# A helical minibinder on the β-sheet of an Algoriphagus protein

The target is an alpha-amylase/branching enzyme C-terminal all-beta domain-containing protein from Algoriphagus, possibly just one domain of it.

Target sequence: MGEYMELHSFNRSQNPAYTNKAFAFARWDESQKLIVVTNFDEFQSVKTTLKLSPELLKAWNLKAGEREIKEVMFGKKKTTLRVTDTGAEIDLDFGPWESAVFEVR

Starting binder, 83 residues: SSMAAKAILNLLAQGEGGYKPFEKVLNKEEQKDMLEVMDNLVKGNLTKEETIKKLDEIEKKYPNPILKRMIKRAKKFLDILFQ

Here is the predicted structure of the unmutated complex.
Amino acid sequence: MGEYMELHSFNRSQNPAYTNKAFAFARWDESQKLIVVTNFDEFQSVKTTLKLSPELLKAWNLKAGEREIKEVMFGKKKTTLRVTDTGAEIDLDFGPWESAVFEVR
Amino acid sequence: SSMAAKAILNLLAQGEGGYKPFEKVLNKEEQKDMLEVMDNLVKGNLTKEETIKKLDEIEKKYPNPILKRMIKRAKKFLDILFQ
């Protein structure tokens, strides 16, 4: 069915703006790409970027540019995915304990 | 693995009186059973149908109405994962 890749370890080591209280993972197949994000912080909002790992970028082969991606579990949230020659990132703006499932098309 | 399962349970608990961690709305036995199912799902050890069966078993085992609503949300999440 689908592939799985957590993004937490890459962001903890390679993204100085990333907080240890956020957690994200990717799940995908040939027709669908999802990023699940949770803020485990009881008190603090998270406003930062989530970087996609090089392994995920190779697997998803995303075209350069910006695109809006939408949250599909609750339907109330959207954000921007930016793909450049140096990598890819998603803007995160999460309240305490907030979770989301983003679909990447 | 266990962090992804916890992330899914917090996703499912979202909306139970605001954004709350699953630990505040489930007892220890409920947490253990739900975490095992979600961890196996994430690891690719369960099909959609097997996951639904295990969730139905958990729902029958525990009278917690919050857990029942979380299982309904879990089935929606499975529809998203396996569309």

## The site

The site was mostly β-strand, with exposed hydrophobic side chains. Binder helix 1 crossed the target's F23, F25, T38 and F40, and its L11 nestled among the target's M73, F74 and S99 to V101. The following loop reached the target's W97, helix 2 touched the target's Y4, and helix 4 covered the target's M73.

All structures and binding changes described here were predicted by computation, not observed. Residues below belong to the binder unless assigned to the target.

## Helix 1 and the adjoining loop

Trial 1 concerned A7M, L11I and F82I, and predicted binding worsened greatly. A7 had lain against the target's T38 and F40, L11 had occupied its hydrophobic patch, and F82 had only grazed the target's R27. The variant could not be placed reliably, so its contacts are unknown. A longer residue at 7 or a β-branched one at 11 may have fitted badly.

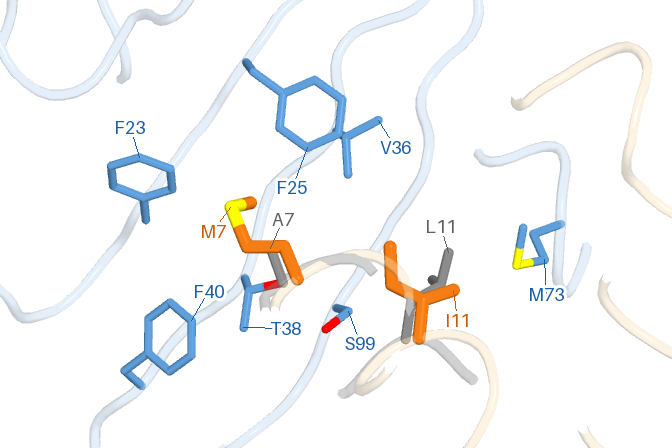
A7M and L11I near the target's T38, F40 and M73, with old side chains gray, new ones orange and target residues blue. The close-ups each come from a single predicted structure, whose polar contacts are dashed; the text goes by what most predictions agree on, which may be fewer bonds.

As for A7S, N10T and Y19N in trial 2, the binder was predicted to bind better. S7 offered a side-chain hydrogen bond to the target's T38, where alanine could use only its backbone. T10 rested against the target's T38 and W97, which asparagine had merely brushed, while N19 kept tyrosine's contacts with the target's W97 and E98. Small hydroxyl-bearing residues plausibly suited the surface around this threonine, though the credit cannot be divided. All three mutations were carried forward.

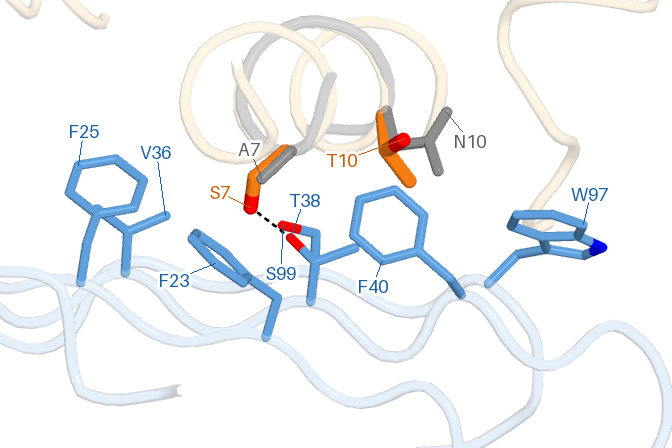
A7S and N10T beside the target's T38, F40 and W97.

If L11A, P21T and F82D were made, as in trial 3, binding would probably be severely compromised. The modelled binder adopted another orientation: position 11 left its patch for the target's F25, position 21 moved from the target's W97 to Y4, and D82 had no lasting partner. Removing most of leucine's nonpolar surface may have released an anchor.

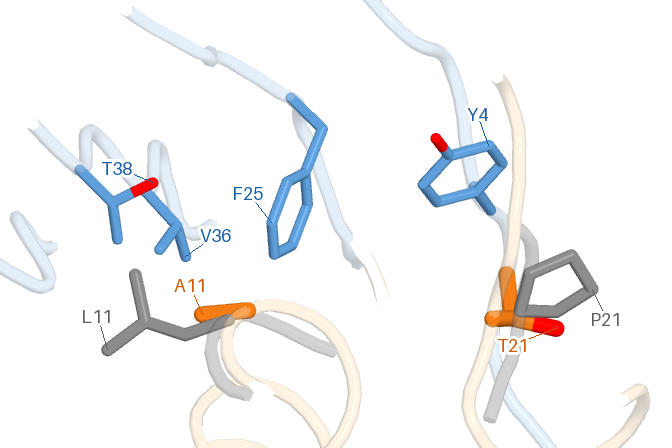
L11A and P21T near the target's Y4 and F25, with the old binder laid onto the new pose.

## The C-terminus and helix 2

In the E59S and Q83R variant of trial 4, predicted recognition of the target was essentially intact. Position 59, in helix 3, stayed out of the interface. The terminal residue exchanged contact with the target's Q32 for a salt bridge to the target's E103. Exposed ion pairs often yield little because water competes for both charges, which may apply here. Neither mutation was kept.

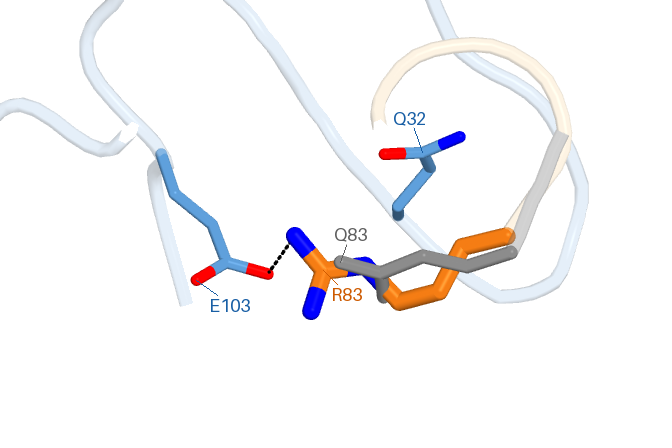
Q83R with the target's Q32 and E103.

The predicted outcome for K43F and L78A in trial 5, compared with the best design so far, was a gain. Lysine had made no persistent contact, whereas F43 lay against the target's Y4, an aromatic partner for its ring. Position 78 remained outside the interface. V42 gained contact with the target's F25 and a backbone hydrogen bond to the target's R27, and R73 reached the target's F74, although N19 lost the target's E98. The new ring may have seated helix 2 more closely, but an indirect effect of L78A is also possible. Both mutations were carried forward.

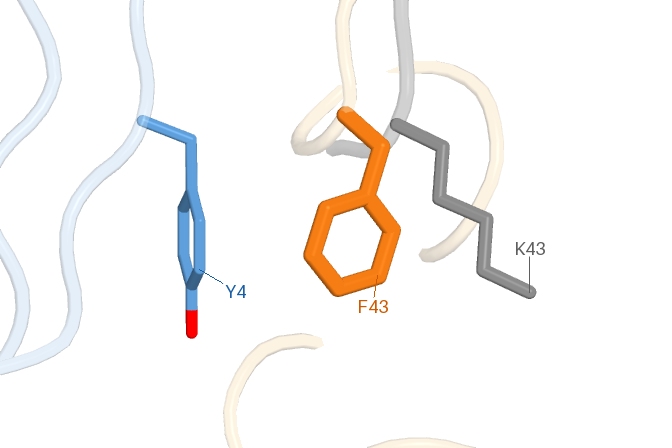
K43F beside the target's Y4.

## Around the target's T38, M73 and F74

In trial 6, the binder bearing S7N, T10V and K76Y was predicted to engage the target far less tightly than the best design so far. N7 still hydrogen-bonded to the target's T38 and now touched the target's F23, F25 and F40, and V10 also reached that F40. The hydrogen bond from position 76 shifted from the backbone of the target's M73 to that of V72. Elsewhere, N19, T47 and R73 lost contacts. Placing a polar amide among aromatic rings may have cost more than its extra contact repaid.

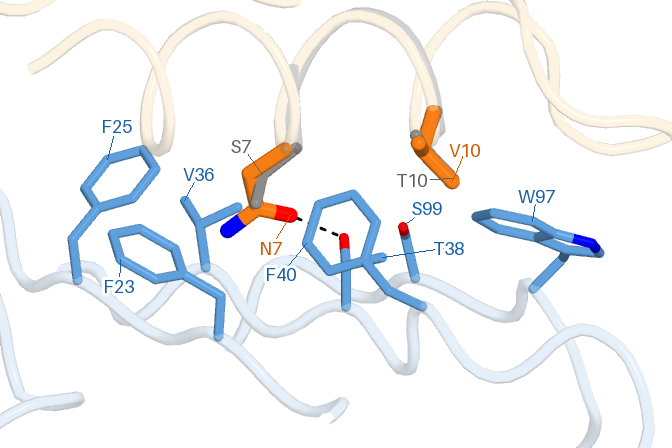
S7N and T10V among the target's F23, F25, T38, F40 and W97.

Trial 7 concerned L11K and P21Q, and computed binding worsened sharply. No dependable arrangement of the complex emerged. Lysine would bring a charge into leucine's largely nonpolar seat, and glutamine would remove the proline ring that had leaned on the target's W97. Either could have contributed.

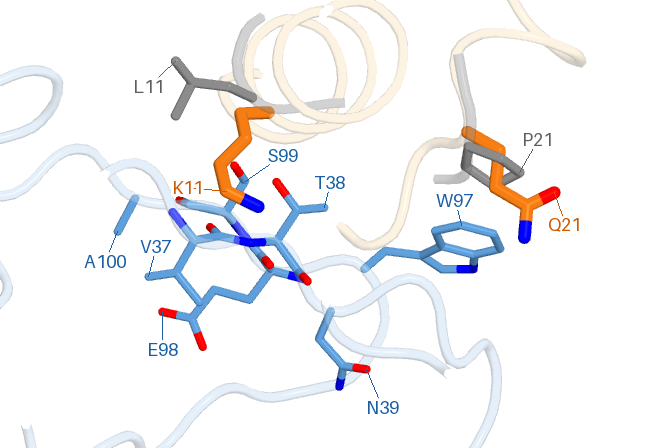
L11K and P21Q near the target's W97, S99 and A100, with the variant laid onto the earlier design's pose.

As for L11F, V42T and F77V in trial 8, predicted binding ended up much worse. F11 kept leucine's partners and extended to the target's E71. However, T42 no longer lay against the target's F25 or R27 side chain, and V77 lost the target's V101 and scarcely reached M73. K76 and I80 also lost their hydrogen bonds. Extra bulk at 11 and less nonpolar surface at 42 and 77 may together have unsettled the helices.

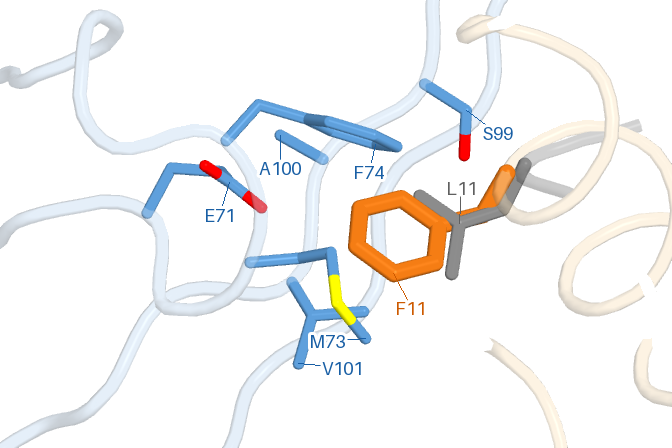
L11F among the target's E71, M73, F74 and V101.

## The rim near the target's M1 and Y4

If L12P, V42A and T47V were made, as in trial 9, binding would probably be badly compromised. A42 kept its backbone hydrogen bond to the target's R27 but lost valine's nonpolar contacts with the target's Y4, F25 and R27. V47 let go of the target's M1. L12 had hardly touched the target, but proline lacks a backbone NH and could have disturbed helix 1.

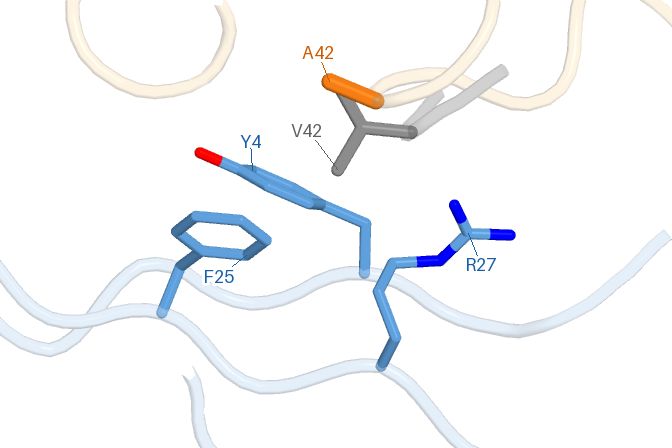
V42A with the target's Y4, F25 and R27.

In the L46E and F82M variant of trial 10, modelled recognition was about as good as before. Position 46 skimmed the target's M1 as either leucine or glutamate, while M82 settled against that methionine more fully than phenylalanine had. This edge seemed to tolerate change without rewarding it, and neither mutation was kept.

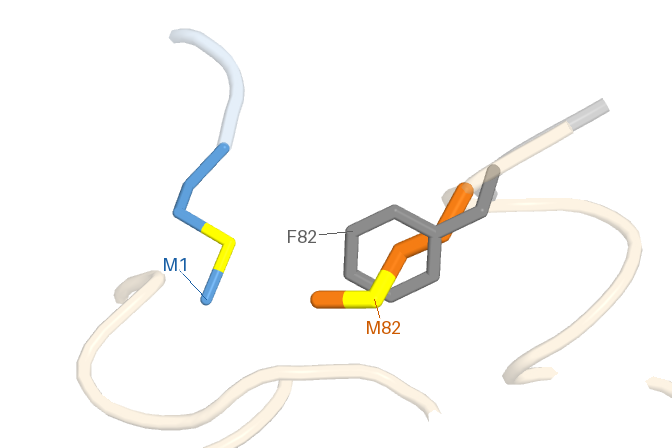
F82M next to the target's M1.

## Along the target's W97 to V101

The computed outcome for K6M, L11Q and P21I in trial 11 was a large loss against the best design so far. K6 had rested on the target's F40 and P21 on the target's W97, but the variant's position was too uncertain to assign new contacts. Glutamine at 11 would put a polar group into a mostly hydrophobic patch, one possible cause.

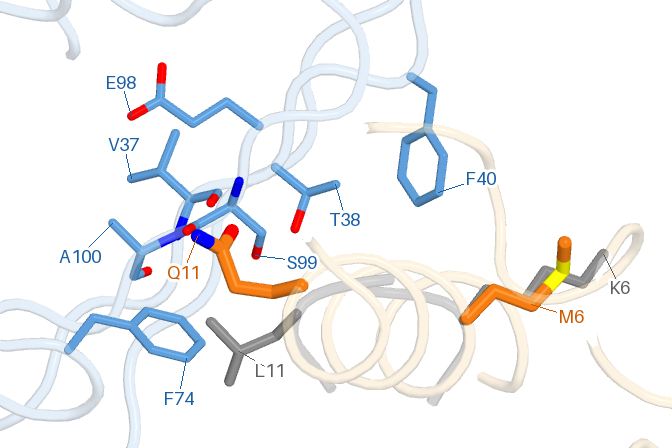
L11Q and K6M near the target's F40, F74 and S99, with the variant laid onto the earlier design's pose.

In trial 12, the binder bearing M3Q, L11F and Q14E was predicted to engage the target much less tightly. Q3 kept methionine's partners, and F11 traded the target's A100 for V36. E14 formed a salt bridge with the target's K76, but it came close to the target's negatively charged E98 and lost glutamine's hydrogen bond to the target's S99 backbone. S7's hydrogen bond also disappeared. Unlike glutamine, a charged glutamate cannot donate a hydrogen bond, which may have mattered here.

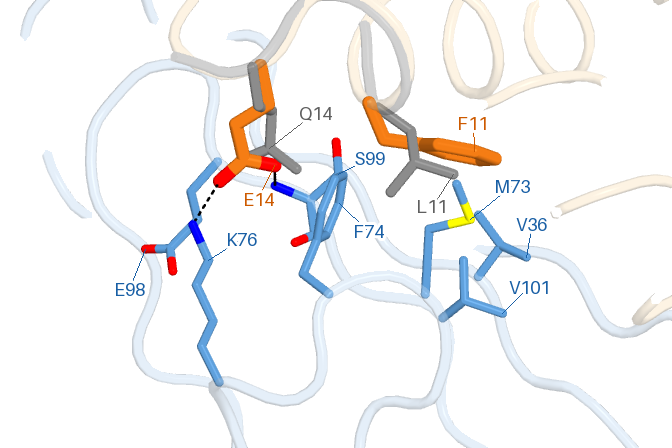
L11F and Q14E with the target's M73, K76, E98 and S99.

Trial 13 concerned N19F, L46I and K76I, and predicted binding worsened greatly. F19 added the target's E98 to its contact with W97, and position 46 stayed marginal. I76 lost lysine's hold on the target's M73, including the hydrogen bond to its backbone. That is a plausible cause, since isoleucine is shorter and has no side-chain donor.

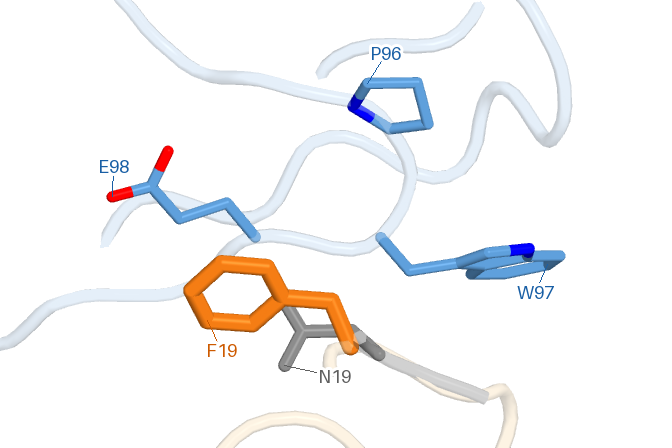
N19F beside the target's P96, W97 and E98.

As for S7F, L11V and Q14T in trial 14, the binder was expected to bind far worse. F7 joined the target's F23, F25 and F40 but gave up the hydrogen bond to T38. V11 reached only the target's F74 and S99, while T14 hydrogen-bonded to the target's S99 and W97 backbone. M3 and K6 both left the target's F40, suggesting that a bulky 7 and a short 11 had shifted helix 1.

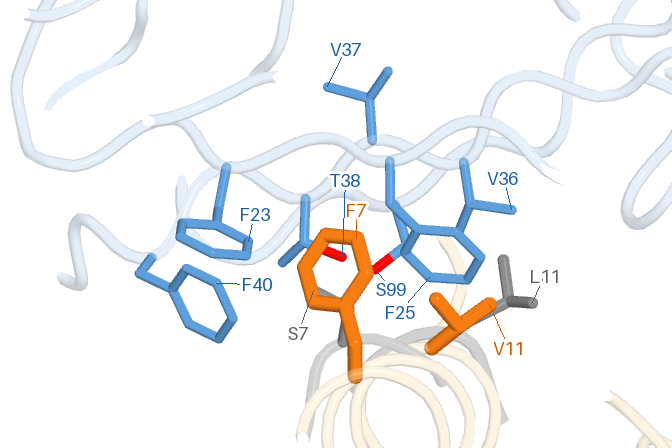
L11V and S7F near the target's F23, F25, F40 and S99.

If Q14E and L41Y were made, as in trial 15, binding would probably be heavily compromised. E14 touched the target's F74 but again lacked the bond to the target's S99 backbone. Y41, in helix 2, lay against the target's R27 and hydrogen-bonded to it through the side chain instead of the backbone, while V42 lost the target's F25. With L11 unchanged, this result added weight to the case for glutamine at 14, without isolating it.

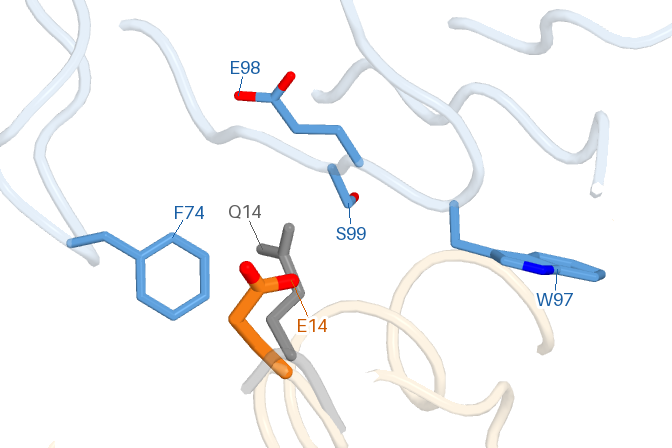
Q14E near the target's F74, E98 and S99.

In the L11Q and K76L variant of trial 16, predicted recognition was much poorer. Q11 kept leucine's neighbours and added hydrogen bonds to the target's E71, S99 and A100 backbone. L76, like isoleucine before it, lost the target's M73. The new bonds may not have repaid the cost of stripping water from an amide, especially with lysine's contribution gone.

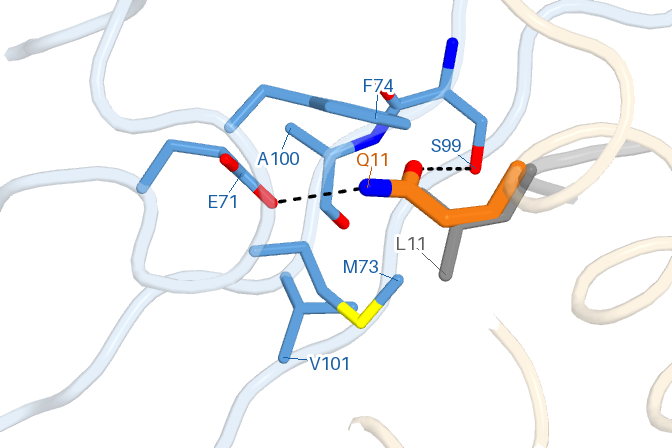
L11Q among the target's E71, M73, S99 and A100.

The predicted outcome for I8F and Q14V in trial 17, relative to the best design so far, was a large loss. F8 kept the target's F25 and added V36, but neighbouring S7 lost its hydrogen bond. V14 only brushed the target's W97, giving up glutamine's contacts with the target's E98 and S99. Valine probably lacked the reach and polarity this position needed.

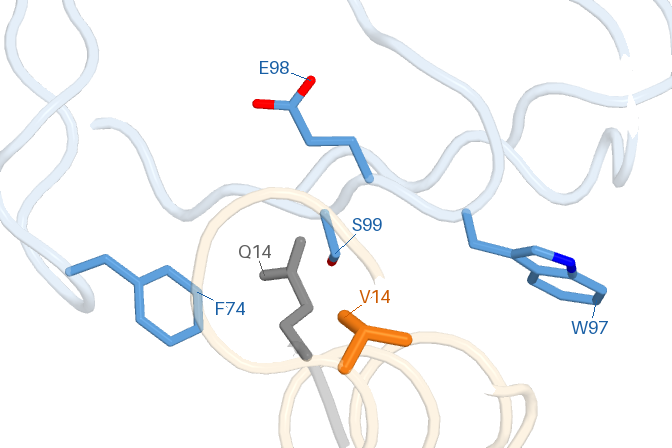
Q14V near the target's W97, E98 and S99.

## The flanks at the target's F25 and L34

In trial 18, the binder bearing V42W and I80W was predicted to engage the target far less tightly than the best design so far. W42 touched the target's F25 and R27 but lost Y4 and the backbone hydrogen bond. W80, in helix 4, kept its backbone bond to the target's Q32 but exchanged the target's L34 and M73 for V101. T10, T47 and K76 also lost contacts, so the large rings may have propped the surfaces apart.

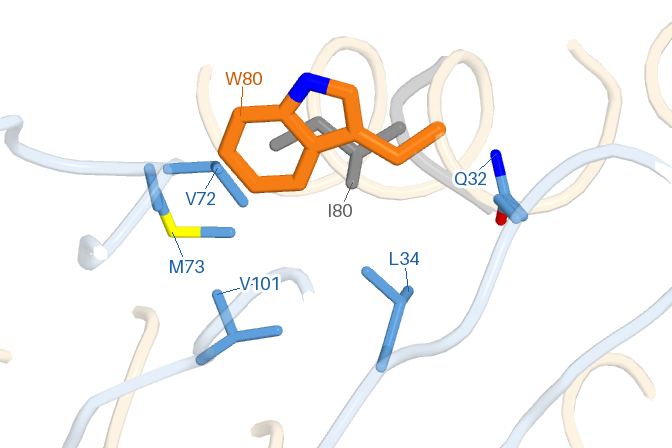
I80W among the target's Q32, L34, V72, M73 and V101.

## The interface as a whole

The best design overall came from trial 5 and carried A7S, N10T, Y19N, K43F and L78A. Its interface was modelled with confidence, and its predicted binding was far better than that of the starting design.

Final sequence: SSMAAKSILTLLAQGEGGNKPFEKVLNKEEQKDMLEVMDNLVFGNLTKEETIKKLDEIEKKYPNPILKRMIKRAKKFADILFQ

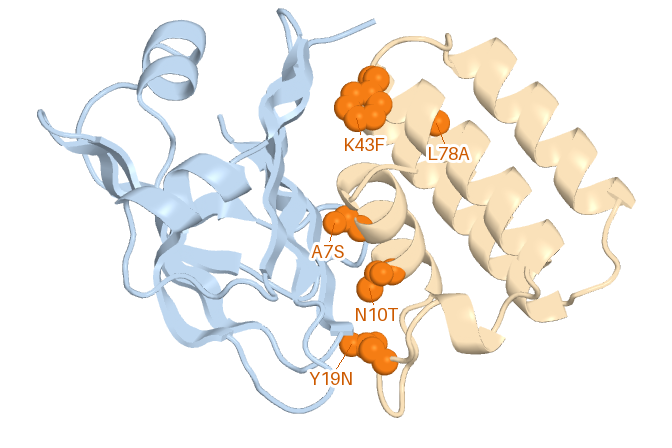
The final complex, with the target pale blue, the binder pale orange and side chains that differ from the start as orange spheres.

Because mutations always came in groups, the preferences at individual positions remain inferences. The predictions favor leucine at 11, against the target's M73, F74 and S99 to V101, since every variant with a smaller, β-branched, aromatic or polar replacement fared far worse. They favor small hydroxyl-bearing residues at 7 and 10 beside the target's T38, and proline at 21 against the target's W97. Long side chains able to donate hydrogen bonds appear to suit the target's exposed backbone, with glutamine at 14 for S99 and lysine at 76 for M73.

On the flanks, the predictions favor valine at 42 and an aromatic ring at 43 near the target's Y4, with F77 and I80 covering the target's M73. They argue against bulk at 7, 42 or 80, polar groups at 11, and a negative charge at 14 near the target's E98. Added contacts at 82 and 83 brought no predicted benefit, so the priority is a close fit at the centre that preserves the surrounding hydrogen bonds.